Researcher: The target is an HMG box domain-containing protein from Paramecium.

Target sequence: MSKQRSKQQQPDQSGPEKQSSAYRKFCDQELVLLQQQYPKRTTEELIKLINLKWLVKEKEKINNKKYFQQNGFVIINDNEKVPVPQPPPPVMIIFQKQMRQQLEMTHPEYNGTQIDRTIKFEWGSNSALKEKAAEEYKKLRQEFENQKKEFKIKYGFWPQHKKHLGEQGNQIHHSSQQANPLACLLNKKVKQE

Starting minibinder sequence: SPLDDEIQNLVEQREGAYDKMKRTLKKIEAVGEDNPELFKQAAEDYKEYMRIQREYAAAKARQ

The predicted pose of the binder on its target:
Amino acid sequence: MSKQRSKQQQPDQSGPEKQSSAYRKFCDQELVLLQQQYPKRTTEELIKLINLKWLVKEKEKINNKKYFQQNGFVIINDNEKVPVPQPPPPVMIIFQKQMRQQLEMTHPEYNGTQIDRTIKFEWGSNSALKEKAAEEYKKLRQEFENQKKEFKIKYGFWPQHKKHLGEQGNQIHHSSQQANPLACLLNKKVKQE
Amino acid sequence: SPLDDEIQNLVEQREGAYDKMKRTLKKIEAVGEDNPELFKQAAEDYKEYMRIQREYAAAKARQ
């Protein structure tokens, strides 16, 4: 400890952790316990473990709060409802939507059954319209990837689900990259460049 | 942009490093006894996470 760096906190006020009193209480409590459990370890070694435990504890606390994903949103910091970019539908669904709009304009006399039958027939036989829907999918997919990238940059995480098991909200996602509340605060101060 | 790609990559790297730290911590807690290899692993995991975090912070500052 040759240099006093306490003044460095001023230039980085928006960057450093603001929870030093909570951390200090945690550290004091854990150090007593860990010294008893690991008497051969130096205080420096135990502080390193405590820092790891603190980081995991804080990220788990935030992850539990952020696991509220409902209707295409995620809750951040208990009160910020953030829309999550959604992938485009499959090409067949895009084709059906485009074809239905076209049929409603060109054949207003068709009922729903006639429309559905026509869409099914055209999907099987109309390569030009399928190709058009495929190009629209590519465009929408690129837009989704860009939005996902921007979301990761702005918020520092990407919501993930175990789609195979159907688990919802209980999986601890690596939104733990947002377990640091300071990262969210830093995003709030970052201006558009 | 190259900077945006760098930040996205760093976010993913940080996620992986966090998972590794959490797994090592769980192993330490499960063993309960002094295990020098797990303490060494925990120190390495934390160091790697903090390295990535510093790179992420530097990239965000350039944004």
């Amino acid at each position: 400890m040759s240099k006093q760096r306490s003044k460095q906190q001023q230039p980085d006020q928006s960057g450093p952790e603001k929870q030093s009193s909570a951390y200090r209480k945690f550290c004091d409590q854990e150090l007593v316990l860990l010294q008893q459990q690991y008497p051969k370890r130096t205080t420096e070694e135990l502080i390193k473990l405590i820092n790891l435990k603190w980081l995991v504890k804080e990220k788990e606390k935030i992850n539990n709060k952020k696991y509220f994903q409902q209707n295409g949103f995620v809750i951040i910091n208990d009160n910020e409802k953030v829309p999550v970019p959604q992938p485009p539908p499959p090409v067949m669904i895009i084709f059906q939507k485009q074809m239905r709009q076209q049929l409603e304009m060109t054949h207003p006399e068709y009922n729903g059954t006639q429309i559905d039958r026509t869409i099914k027939f055209e999907w099987g036989s109309n390569s030009a319209l399928k190709e058009k829907a495929a190009e629209e999918y590519k465009k929408l997919r690129q837009e989704f990837e860009n939005q996902k990238k921007e979301f990761k940059i702005k918020y520092g995480f990407w919501p993930q689900h175990k789609k195979h098991l159907g688990e919802q909200g209980n999986q601890i996602h690596h939104s733990s990259q947002q377990a640091n509340p300071l990262a969210c605060l830093l995003n709030k101060k970052v201006k558009q460049e | 942009s190259p900077l945006d790609d760098e930040i996205q990559n760093l976010v993913e790297q940080r996620e992986g490093a966090y998972d590794k730290m959490k797994r090592t911590l769980k192993k330490i807690e499960a063993v309960g006894e002094d295990n020098p290899e797990l303490f060494k692993q925990a120190a390495e995991d934390y160091k790697e996470y903090m390295r990535i975090q510093r790179e992420y912070a530097a990239a965000k500052a350039r944004q």

Modeller: All structures and effects on binding here are computational predictions, not measurements.

Researcher: Does Lys22→Ala make this binder stickier to the target?

Modeller: Yes, it is predicted to be stickier, and becomes the incumbent, the design to beat. In the binder's first helix, Lys22 rests on target Val56 and forms a salt bridge with target Glu60. Alanine keeps only the Val56 contact. The binder shifts, moving its Arg14 away from the like charge of target Lys59 and bringing its Tyr56 onto target Gly156, which may outweigh the lost bridge.

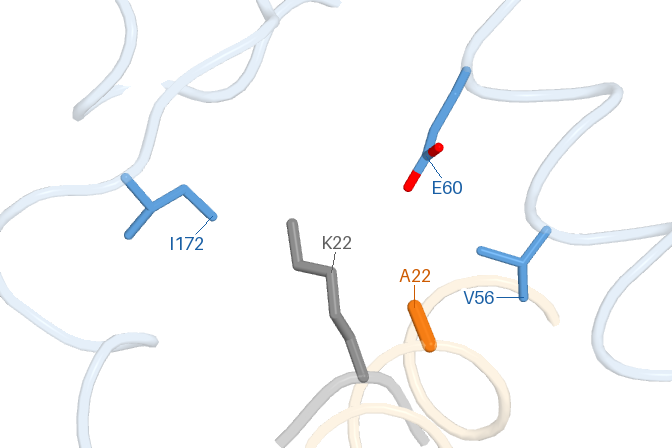
Lys22→Ala near target Val56 and Glu60, with the old side chain gray, the new one orange and target residues blue. These views use one predicted model apiece and draw its polar contacts as dashes; the description keeps to bonds found in a majority of the models.

Researcher: If Asp4→Lys + Glu15→Asn + Ala22→Glu were made, would binding suffer?

Modeller: Yes, predicted binding suffers, so the incumbent stays. Binder position 4 leaves target Ile153, position 15 trades its salt bridge with target Lys59 for a hydrogen bond, and Glu22 only grazes target Val56. Any of these could contribute.

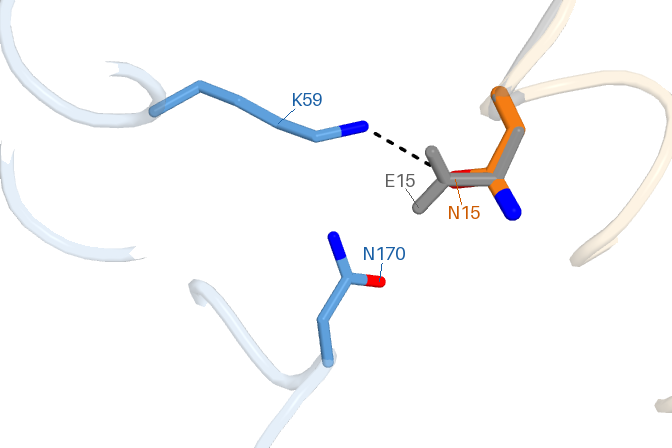
Glu15→Asn near target Lys59, with the old binder laid onto the new pose.

Researcher: Would Pro36→Lys count as affinity-maturing?

Modeller: No, computed affinity stays flat, and proline stays. Early in the second helix, it lies against target Arg41, which the like-charged lysine hardly reaches. A new contact between binder Phe39 and target Leu46 may compensate.

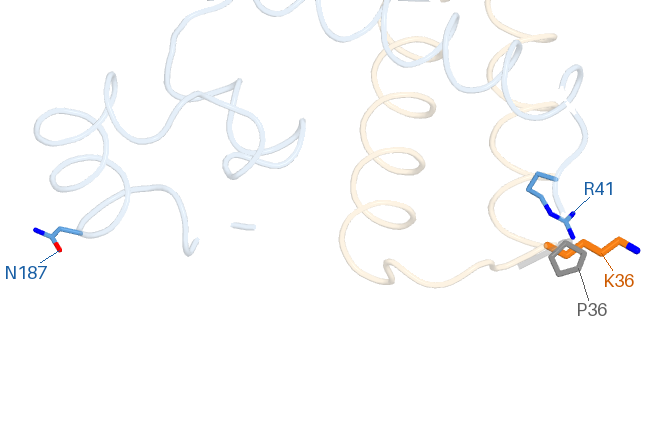
Pro36→Lys near target Arg41.

Researcher: Should the Tyr18→Asp + Met21→Trp + Asp34→Gly mutant bind worse than the incumbent?

Modeller: Yes, it is predicted to be far worse. In the incumbent, Tyr18 and Met21 cover target Leu52, Leu55 and Lys59, while loop residue Asp34 pairs with target Arg41. The mutant cannot be placed reliably, so crowding by tryptophan or loss of packing and charge pairing are only possibilities.

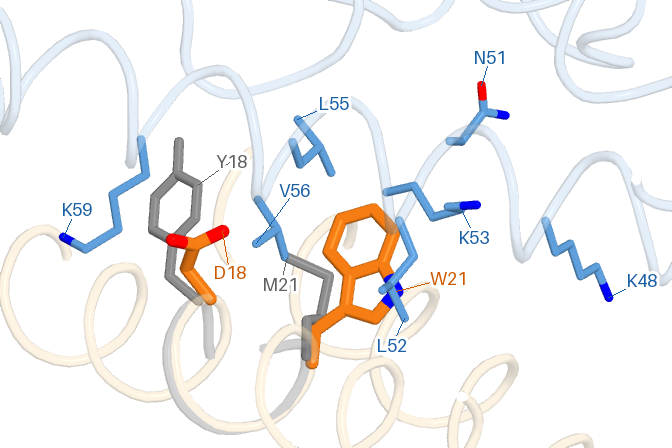
Met21→Trp + Tyr18→Asp laid onto the earlier pose, near target Leu52, Leu55 and Lys59.

Researcher: Were the binder to carry Ala22→Met + Met50→His, how would it fare?

Modeller: Far worse than the incumbent, by prediction. Binder Met22 still sits on target Val56, and His50 brushes target Asp12 and Leu55, where methionine has no steady partner. These contacts do not explain so large a drop.

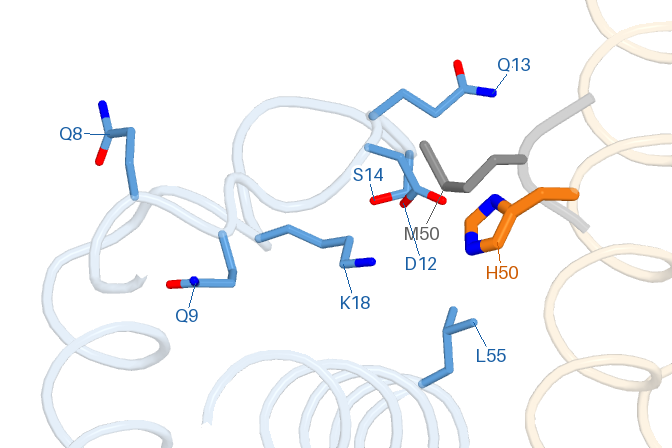
Met50→His near target Asp12 and Leu55.

Researcher: Does Ile28→Glu + Tyr56→Lys make the binder stickier?

Modeller: No, it is modelled as far less sticky. Binder Ile28 only skims the surface, whereas Glu28 hydrogen-bonds to target Tyr38 and pairs with target Lys53. But binder position 56 loses target Gly156, and the start of the first helix loses its packing on target Lys149, Ile153 and Gly156. New polar bonds do not guarantee a better interface.

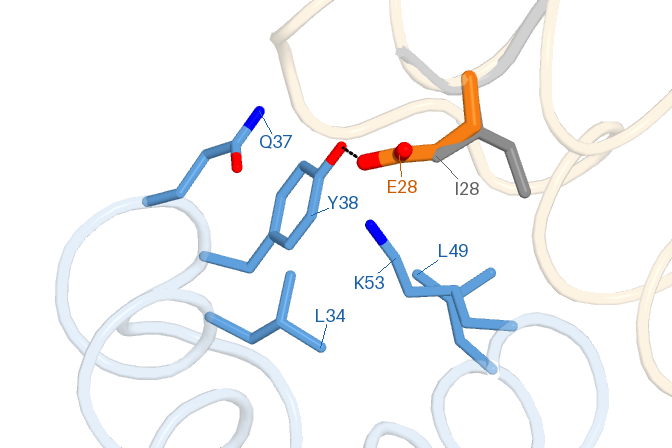
Ile28→Glu near target Tyr38, Leu49 and Lys53, with the old binder laid onto the new pose.

Researcher: Would binding suffer with Glu12→Lys + Glu37→Ser + Phe39→Tyr?

Modeller: Yes, predicted binding suffers greatly, and no dependable pose emerges. In the incumbent, Glu12 pairs with target Lys152, Glu37 has no steady partner, and Phe39 nestles among target Tyr38, Arg41 and Leu49. Reversing a charge or burying a hydroxyl could be costly, but neither is isolated.

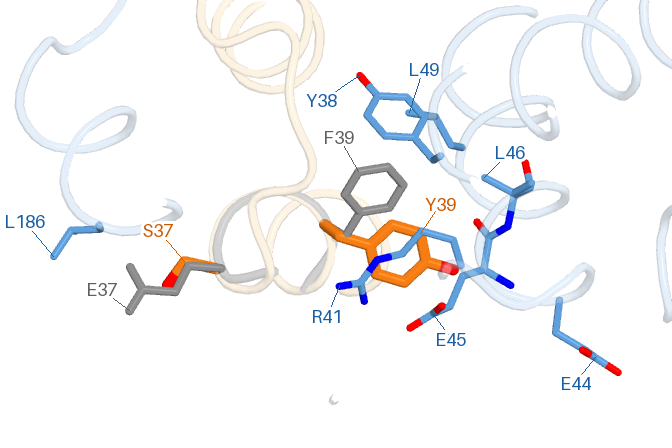
Phe39→Tyr + Glu37→Ser laid onto the earlier pose, near target Tyr38, Arg41 and Leu49.

Researcher: Would Tyr18→His + Lys60→Phe mature affinity?

Modeller: No, expected affinity is about level, so neither is kept. Binder His18 retains tyrosine's contact with target Lys59 and adds a hydrogen bond to the backbone of target Leu55. Binder Phe60 cannot make lysine's bond to the backbone of target Ile153. Gain and loss may cancel.

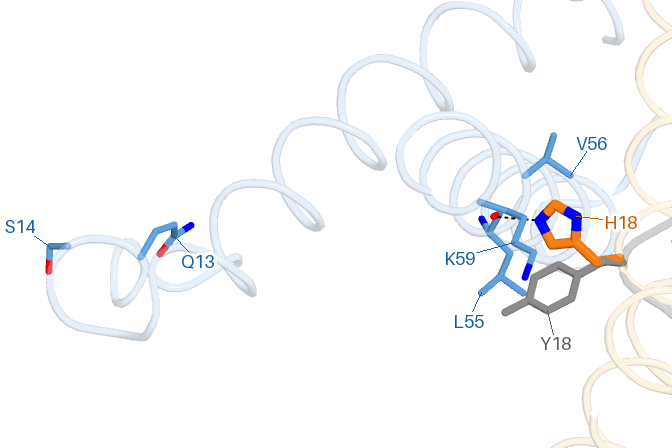
Tyr18→His near target Leu55 and Lys59.

Researcher: Should Tyr18→Asn + Lys26→Ala bind worse than the incumbent?

Modeller: No, it is predicted to bind better, and both substitutions carry forward. Where tyrosine only packs, binder Asn18 hydrogen-bonds to the backbone of target Leu55, still touching target Lys59. Binder Ala26 meets target Ile153, where lysine has no steady contact. The pose shifts, costing binder Asp4, Gln8 and Val11 their packing. A compact polar side chain may suit the accessible backbone, though the pair shares the credit.

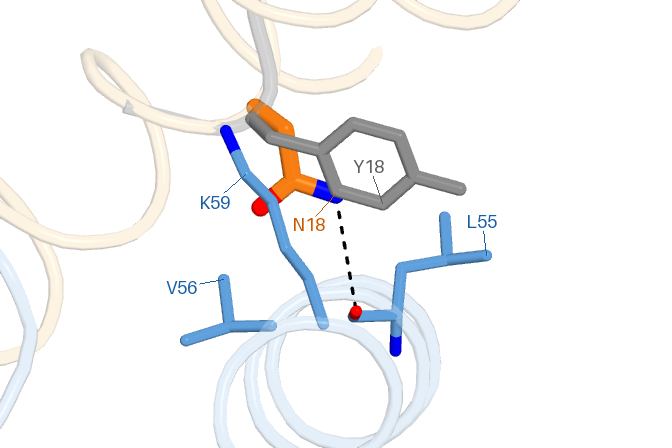
Tyr18→Asn near target Leu55, Val56 and Lys59, with the old binder laid onto the new pose.

Researcher: How would Asn18→Tyr + Ala30→Glu fare against this incumbent?

Modeller: Worse, by prediction. Binder Tyr18 bonds to the backbone of target Val56 instead of Leu55, and binder Glu15 and Asp19 each lose a bond to target Lys59. Binder position 30 has no steady contact either way, so tyrosine is the likelier cause, though the added charge could matter.

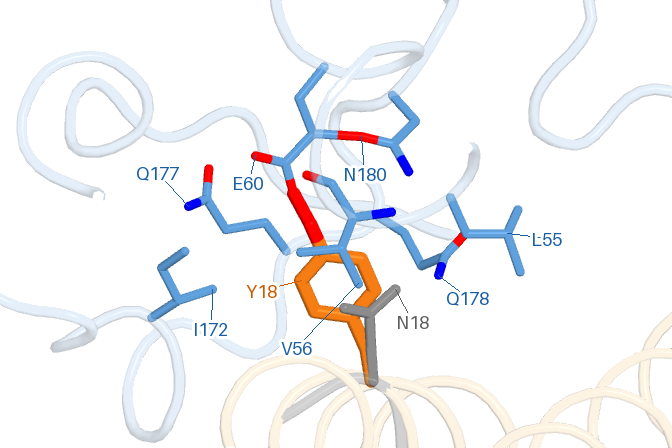
Asn18→Tyr near target Leu55 and Val56, with the old binder laid onto the new pose.

Researcher: Does Ala26→Lys + Pro36→Lys make it stickier?

Modeller: No, it is computed to be about equally sticky, and the incumbent stands. Binder position 26 loses target Ile153, position 36 still just grazes target Arg41, and binder Asp34 and Phe39 gain packing. Since Lys26 returns without clear cost, Asn18 may be the more useful half of the earlier pair.

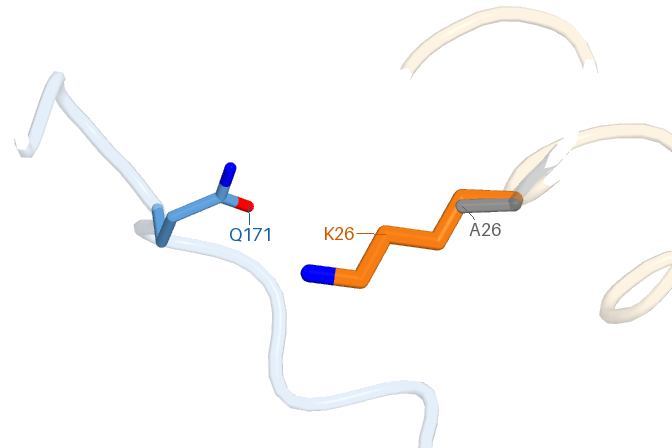
Ala26→Lys near target Gln171, with the old binder laid onto the new pose.

Researcher: If Ala22→Gly + Arg23→Asn + Tyr46→Val were made, would binding suffer?

Modeller: Yes, modelled binding suffers severely. Binder Gly22 nearly loses target Val56, and position 23 leaves target Ile153. Binder Val46 keeps target Leu52 and Leu55 but not Asn51, and the bond from binder Asn18 disappears. Smaller side chains may thin the interface, and glycine may also loosen the helix.

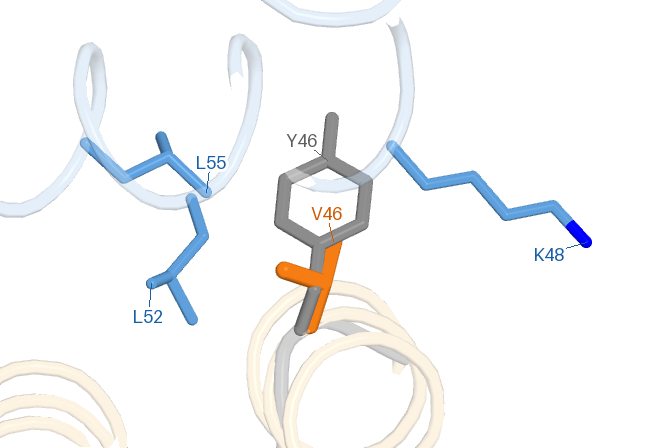
Tyr46→Val near target Leu52 and Leu55, with the old binder laid onto the new pose.

Researcher: Would Gln8→Tyr + Asn18→His + Ala57→Arg be affinity-maturing?

Modeller: No, predicted affinity stays flat, so none is kept. Binder position 8, previously free, now lies on target Lys149, Lys152 and Ile153. Binder His18 preserves the backbone bond, and Arg57 scarcely reaches the target. Binder Glu15 loses its bonds to target Lys59, perhaps offsetting the added packing.

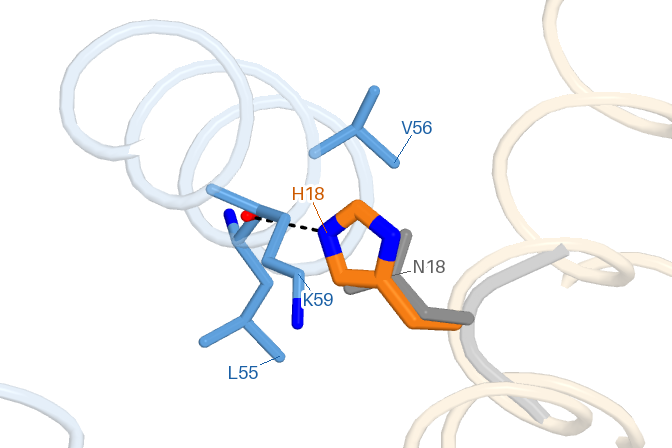
Asn18→His near target Leu55, Val56 and Lys59, with the old binder laid onto the new pose.

Researcher: Should the Ala30→Val mutant bind worse?

Modeller: No, it is expected to bind about the same, and alanine stays. Valine reaches target Lys149 and Ile153, where alanine has no steady contact, and the backbone of binder Gly32 bonds to target Tyr38. The contacts do not show why this brings no gain.

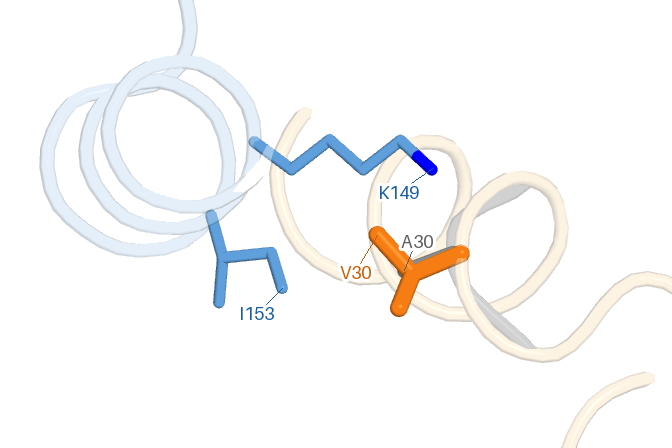
Ala30→Val near target Lys149 and Ile153.

Researcher: Were the binder to carry Glu15→Asp + Tyr46→Leu + Lys47→Asp, how would it fare?

Modeller: Better, by prediction, and it becomes the incumbent. Binder Asp15 keeps the backbone hydrogen bond to target Lys59 but loses the salt bridge. In the second helix, position 46 moves from target Asn51, Leu52 and Leu55 onto target Lys48, which the previously free position 47 now brushes. Binder Asp34 and Phe39 also gain packing. Leucine may suit the hydrocarbon stem of that lysine, and a nearby acid its charge, but no substitution is isolated.

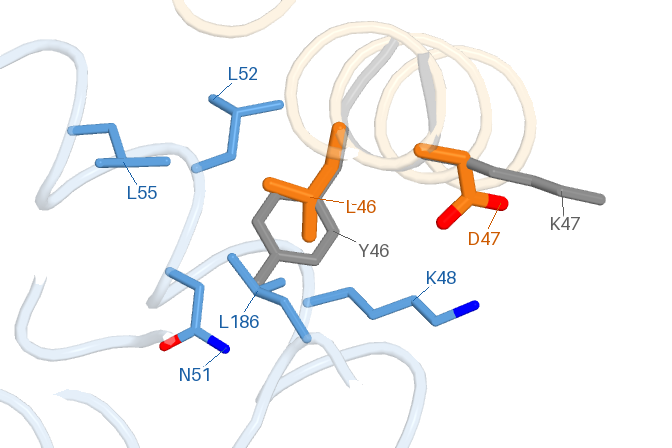
Tyr46→Leu + Lys47→Asp near target Lys48, Leu52 and Leu55, with the old binder laid onto the new pose.

Researcher: Which design is best overall?

Modeller: This incumbent, predicted to bind far better than the start. It carries Glu15→Asp + Tyr18→Asn + Lys22→Ala + Lys26→Ala + Tyr46→Leu + Lys47→Asp.

Its sequence: SPLDDEIQNLVEQRDGANDKMARTLAKIEAVGEDNPELFKQAAEDLDEYMRIQREYAAAKARQ

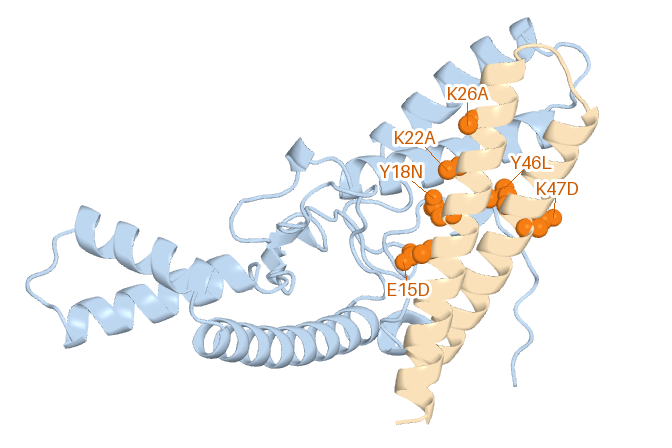
The final complex, with the target pale blue, the binder pale orange and side chains that differ from the start as orange spheres.

Researcher: What does this target want from a binder?

Modeller: The predictions favor a hydrophobic center, with binder Met21, Ala22, Leu25 and Tyr49 covering target Leu52, Leu55 and Val56, and binder Phe39 against target Tyr38, Leu46 and Leu49. Around it, acids meet positive charges: binder Asp19, Glu29 and Asp34 pair with target Lys59, Lys53 and Arg41, respectively. Binder Arg14, Tyr56 and Lys60 hold the target stretch from Ile153 to Gly156.

Alanine at binder position 22 has the most direct support. A compact hydrogen-bonding residue at 18 and leucine at 46 beside an acid at 47 are favored only in combinations. The predictions disfavor mutants that put glycine or longer side chains at 22, or that disturb Met21, Asp34, Phe39 or Tyr56, though each of those carries other substitutions too. Extra contacts alone, as with binder Val30, need not improve predicted binding.